# Antibody substitutions against (3R)-hydroxymyristoyl-ACP dehydratase

The target was (3R)-hydroxymyristoyl-ACP dehydratase from Burkholderiales genera incertae sedis.

Target (residues unprefixed): MKTEAPIPAYRADHPAFDGHFPGNPIVPGVLLLDAAVHAACGDTPLRIDSAKFLGVVRPDEPLTLQLTQRGERQDFALAQGERAVAAGTFAPLPAAPSST

Starting Fv (heavy chain H:, light chain L:, each numbered sequentially): VH: QVQLLESGGKLVKPGGSLRLSCAASGFTVSKYYMIWIRQAPGKGLEWISYIEDDGDEKIYADSLMGRFTISRDNAKNSLYLQMNSLRTEDTAVYYCARFLPYETERYKVPAGLDHWGQGTLVTVSS VL: DIVMTQSPLSLPVTPGEPASISCRSSQSLLNLLGVQFLEWYLQKPGQSPQLLIYLASNRASGVPDRFSGSGSGTDFTLKISRVEAEDAGVYYCMQILNDPPTFGGGTKVEIK

All structures were computed, and every binding outcome is a prediction from a modelled interface, not a measurement.

## Trial 1: H:Y50R and H:Y107F

With H:Y50R in CDR-H2 and H:Y107F in CDR-H3, predicted binding was unchanged. H:Arg50 lay against Met1 as the tyrosine had, and H:Phe107 kept the contact with Thr3, suggesting that neither hydroxyl was essential. The starting design remained the running best.

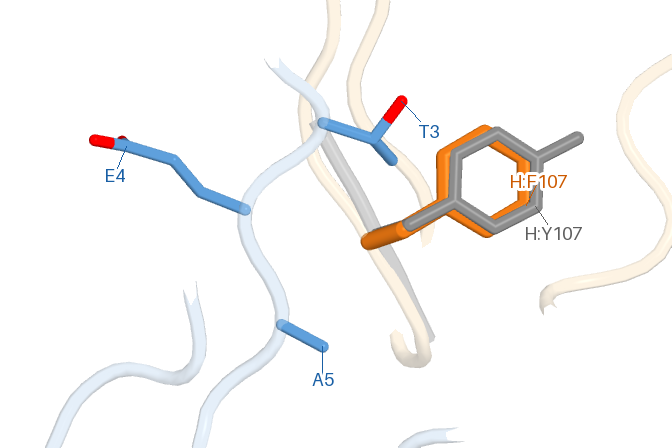
H:Y107F beside Thr3, Glu4 and Ala5, with the old side chain gray, the new one orange and target residues blue. The close-ups each come from a single predicted structure, whose polar contacts are dashed; the discussion ignores those that don't recur across predictions.

## Trial 2: L:I96T and L:N98Q

The CDR-L3 substitutions L:I96T and L:N98Q improved predicted binding. L:Thr96 preserved the isoleucine's packing and backbone hydrogen bond with Met1. L:Gln98 still rested on Gln69 and added a hydrogen bond to the Gly71 backbone. Neither could be credited alone, and both entered the running best.

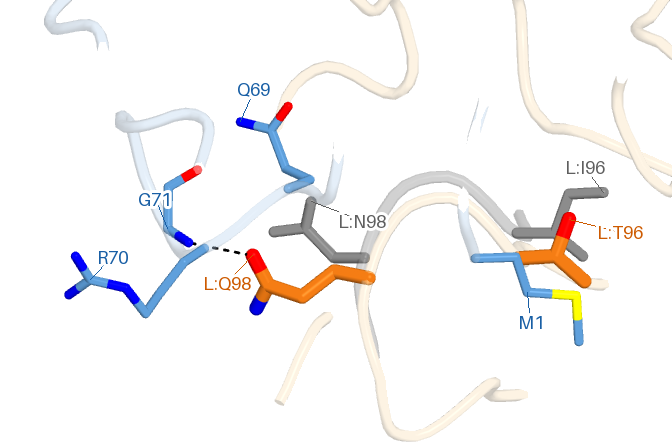
L:N98Q and L:I96T with Met1, Gln69, Arg70 and Gly71.

## Trial 3: L:L97V

L:L97V, also in CDR-L3, was predicted to be neutral and was not kept. The leucine had packed against Gln69 and made a backbone hydrogen bond with Met1, whereas the shorter valine only grazed Gln69. New bonds from H:Tyr50 and L:Asp99 to the Met1 backbone may have compensated.

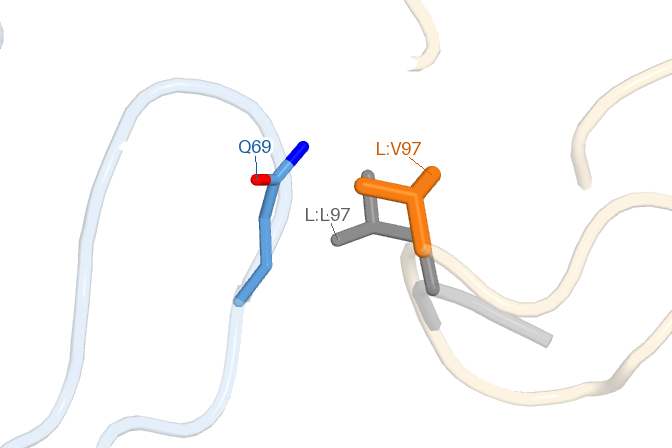
L:L97V next to Gln69.

## Trial 4: L:L32Q

Predicted binding stayed level after L:L32Q in CDR-L1. The leucine had sat against Ala40, Leu46, Gln74 and Phe90, a largely nonpolar patch, and the polar glutamine retained only Leu46. Hydrogen bonds gained with the Met1 and Lys2 backbone perhaps offset the loss. The running best kept leucine.

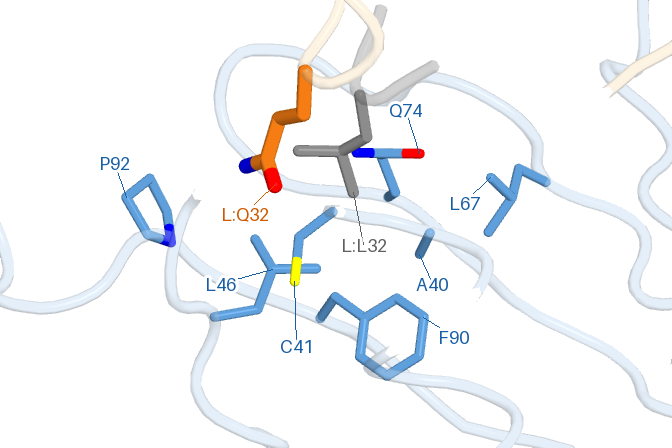
L:L32Q among Ala40, Leu46, Leu67, Gln74, Phe90 and neighbouring residues.

## Trial 5: H:Y50R and L:Q98N

Combining H:Y50R with the reversion L:Q98N left the design about as likely to bind, by the model. H:Arg50 again covered Met1. L:Asn98 lost the packing on Gln69 but still bonded to the Gly71 backbone, so that bond did not require glutamine's extra length. Neither substitution was adopted.

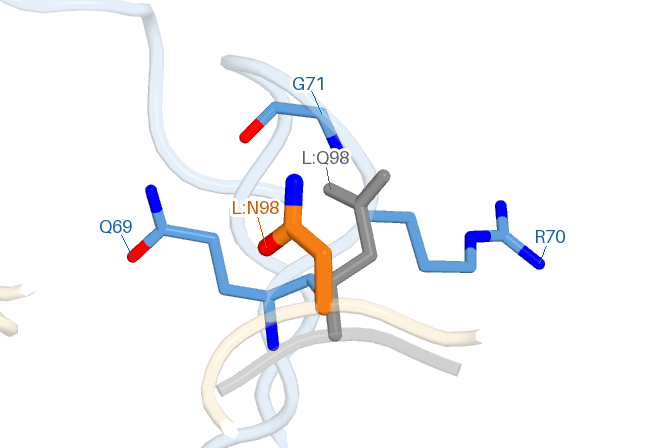
L:Q98N beside Gln69, Arg70 and Gly71.

## Trial 6: L:F37L and L:Q98N

L:F37L in CDR-L1, together with L:Q98N, was predicted to be neutral. Either side chain at L:37 merely brushed Thr3, while L:Asn98 contacted Gln69 and bonded to Gly71. Tolerance of this reversion hinted that L:Thr96 had contributed in trial 2, although its contacts did not show how. The running best stood.

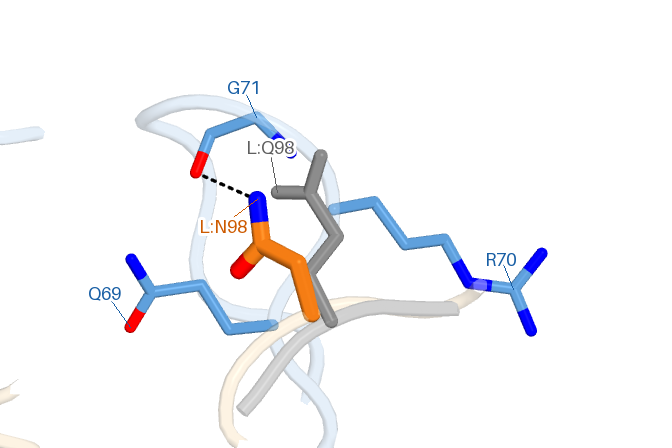
L:Q98N with the target segment Gln69, Arg70 and Gly71.

## Trial 7: H:E105G and H:Y107N

The CDR-H3 pair H:E105G and H:Y107N greatly reduced predicted binding and was discarded. H:Glu105 had made only glancing contact with Pro6, and H:Tyr107 had leaned on Thr3. The variant could not be placed reliably on the target. Adding a flexible glycine while removing a ring may have loosened the loop.

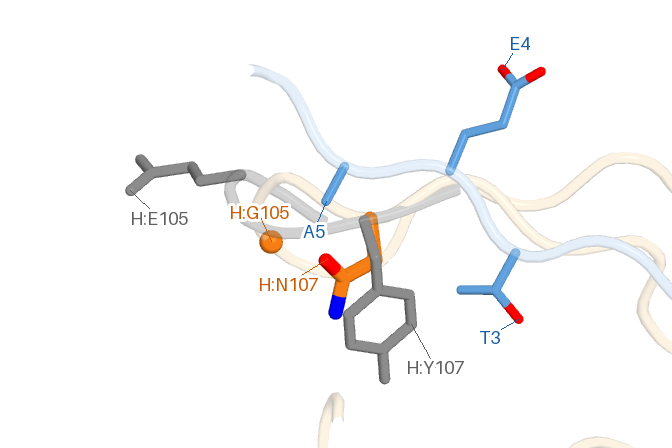
H:Y107N and H:E105G with Thr3, Glu4 and Ala5.

## Trial 8: H:D54T and L:L32Q

Predicted binding was unchanged by H:D54T in CDR-H2 plus L:L32Q. The aspartate had lain marginally against the like-charged Glu82, and threonine found no stable partner. L:Gln32 gave up Ala40 and Phe90 but gained Thr44 and a backbone hydrogen bond with Gly42, apparently an even trade. The pair was set aside.

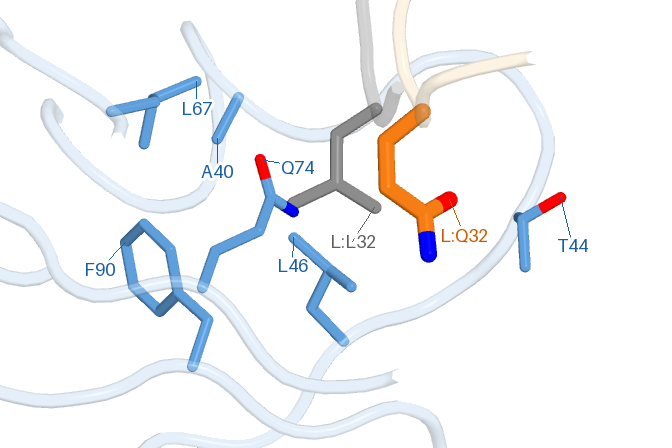
L:L32Q amid Ala40, Thr44, Leu46, Leu67, Gln74 and Phe90.

## Trial 9: L:L97N

L:L97N was neutral in the prediction, leaving the running best in place. Like valine, asparagine lost leucine's backbone bond with Met1 and scarcely reached Gln69, while H:Tyr50 and L:Asp99 bonded to Met1 instead. Small polar and nonpolar side chains thus behaved alike here.

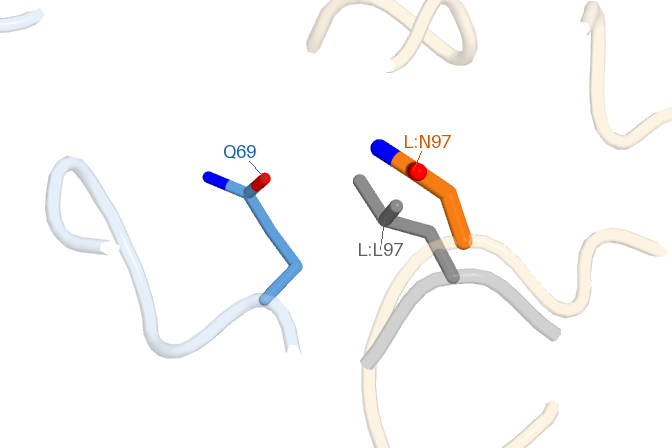
L:L97N near Gln69.

## Trial 10: H:R106K and L:L97Y

H:R106K in CDR-H3 and L:L97Y made the design more likely to bind, by the model. H:Lys106, like arginine, only skimmed Glu4, Ala5 and Pro6. L:Tyr97 kept leucine's contacts with Met1 and Gln69, and also packed against Gly71 and hydrogen-bonded to its backbone.

Glycine leaves its backbone accessible, which suits a long ring tipped with a hydroxyl. Tyrosine therefore seemed the likelier contributor, though it was not tested alone. Both substitutions joined the running best.

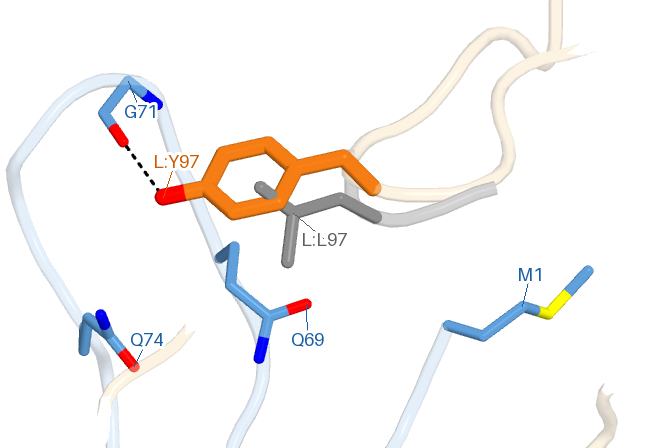
L:L97Y with Met1, Gln69, Gly71 and Gln74.

## Trial 11: H:K108L and L:Y97F

H:K108L in CDR-H3, paired with L:Y97F, was predicted to be deleterious and was dropped. H:Leu108 kept the backbone hydrogen bond with Glu4 but could not reproduce lysine's salt bridge. L:Phe97, lacking the hydroxyl, stayed on Gln69 but lost Gly71 and the backbone bond with Met1. Either loss could have been responsible.

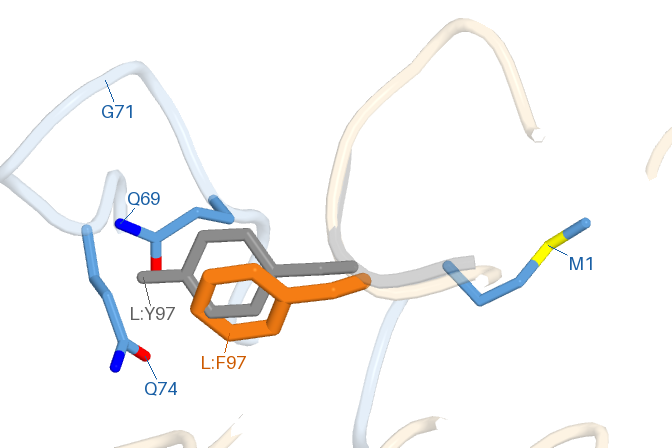
L:Y97F with Met1, Gln69, Gly71 and Gln74.

## Trial 12: H:Y107H and H:K108Y

After H:Y107H and H:K108Y, the design was far less likely to bind, by the model. H:His107 still touched Thr3, and H:Tyr108 retained the backbone bond with Glu4, but the salt bridge to Glu4 disappeared again. That pointed to the positive charge, although the contacts did not explain so large a drop. Neither substitution was retained.

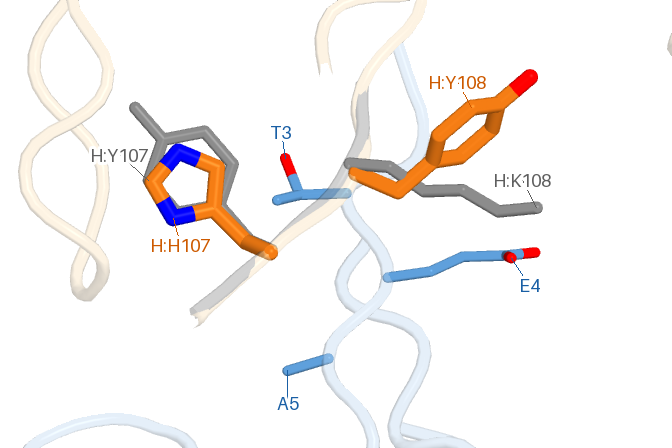
H:K108Y and H:Y107H along Thr3, Glu4 and Ala5.

## Trial 13: L:P101F

L:P101F in CDR-L3 was predicted to be beneficial and entered the running best. The proline had no consistent target contact, whereas phenylalanine reached Met1 as H:Tyr50 and L:Thr96 ceased packing there. An aromatic face suits methionine's flexible, sulfur-containing side chain, which plausibly explained the gain. L:Tyr97 also acquired a backbone hydrogen bond to Gln69.

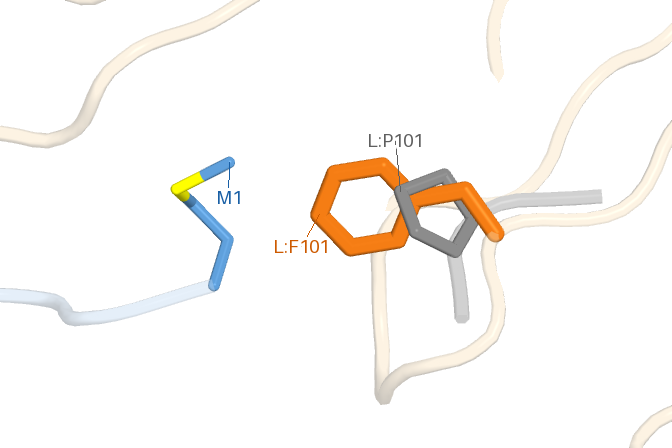
L:P101F beside Met1.

## Trial 14: H:K106L and H:V109P

Predicted binding was sharply reduced by H:K106L and H:V109P in CDR-H3, and both were rejected. H:Lys106 had been peripheral, while H:Val109 had packed against Thr3. No dependable pose emerged for the variant. Proline restricts the backbone and may have disturbed the neighbouring H:Lys108 bond with Glu4, but its effect was not isolated.

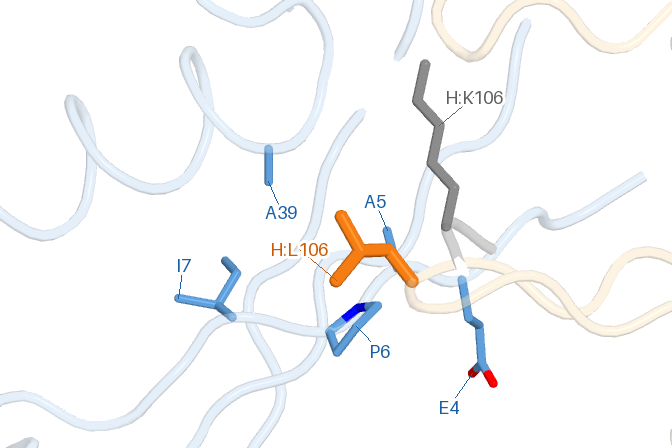
H:K106L near Glu4, Ala5, Pro6, Ile7 and Ala39, with the variant laid onto the earlier design's pose.

## Trial 15: H:Y33W and L:Y97H

H:Y33W in CDR-H1 with L:Y97H reduced predicted binding. The larger H:Trp33 added Lys2 to the tyrosine's contact with Met1. L:His97 still engaged Met1 and Gln69 but lost its hydrogen bond to Gln69 and all contact with Gly71. As in trial 11, the decline coincided with losing tyrosine's reach, though the partner substitution could also have mattered. The running best was kept.

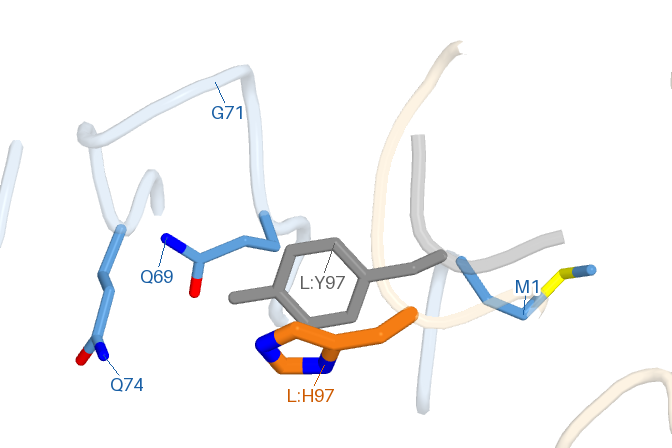
L:Y97H with Met1, Gln69, Gly71 and Gln74.

## Trial 16: L:N31P

L:N31P in CDR-L1 was predicted to be strongly deleterious and was not carried forward. The asparagine had hydrogen-bonded to Thr3 and packed against Gln69. Proline, which cannot donate a hydrogen bond, lay against Thr44 in a shifted pose that also lacked the salt bridge between H:Lys108 and Glu4. Since trial 4 had tolerated losing the Thr3 bond, altered loop shape probably contributed.

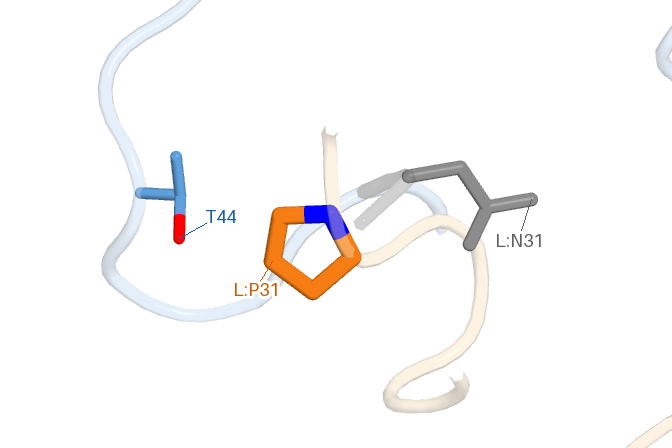
L:N31P near Thr44, with the old binder laid onto the new pose.

## The overall best design

The design from trial 13 was the overall best, carrying H:R106K, L:I96T, L:L97Y, L:N98Q and L:P101F. Its predicted binding was greatly improved over the start, with moderate confidence in the modelled interface.

Final sequence: VH: QVQLLESGGKLVKPGGSLRLSCAASGFTVSKYYMIWIRQAPGKGLEWISYIEDDGDEKIYADSLMGRFTISRDNAKNSLYLQMNSLRTEDTAVYYCARFLPYETEKYKVPAGLDHWGQGTLVTVSS VL: DIVMTQSPLSLPVTPGEPASISCRSSQSLLNLLGVQFLEWYLQKPGQSPQLLIYLASNRASGVPDRFSGSGSGTDFTLKISRVEAEDAGVYYCMQTYQDPFTFGGGTKVEIK

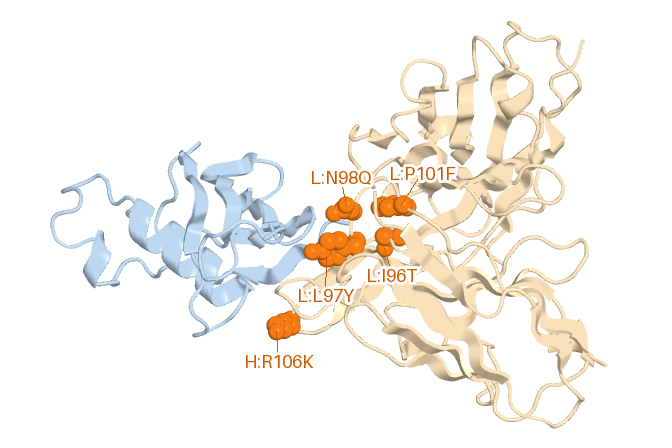
The whole final complex, with the target pale blue, the binder pale orange and side chains that differ from the start as orange spheres.

## What this target wants from a binder

The predictions favored enclosing the target's N-terminus. Met1 was surrounded by the rings of H:Tyr33, H:Phe99, H:Pro110, L:Phe37 and L:Phe101, the last being the only gain traced to a single substitution. Opposite charges met Lys2 (H:Glu52) and Glu4 (H:Lys108), while H:Tyr107, H:Val109 and L:Asn31 held Thr3.

Around Gln69 and Gly71, the model favored tyrosine at L:97 for combined packing and hydrogen bonding, with threonine at L:96 and either amide side chain at L:98. L:Asp99 paired with Arg70. L:Leu32 and L:Leu33 covered the nonpolar patch around Ala40, although L:32 tolerated glutamine.

The predictions argued most directly against proline at L:31. On the less certain evidence of paired substitutions, they also disfavored removing the charge at H:108, replacing L:Tyr97 with phenylalanine or histidine, and introducing glycine, proline or a smaller polar replacement for H:Tyr107 into the CDR-H3 stretch facing the target's first strand.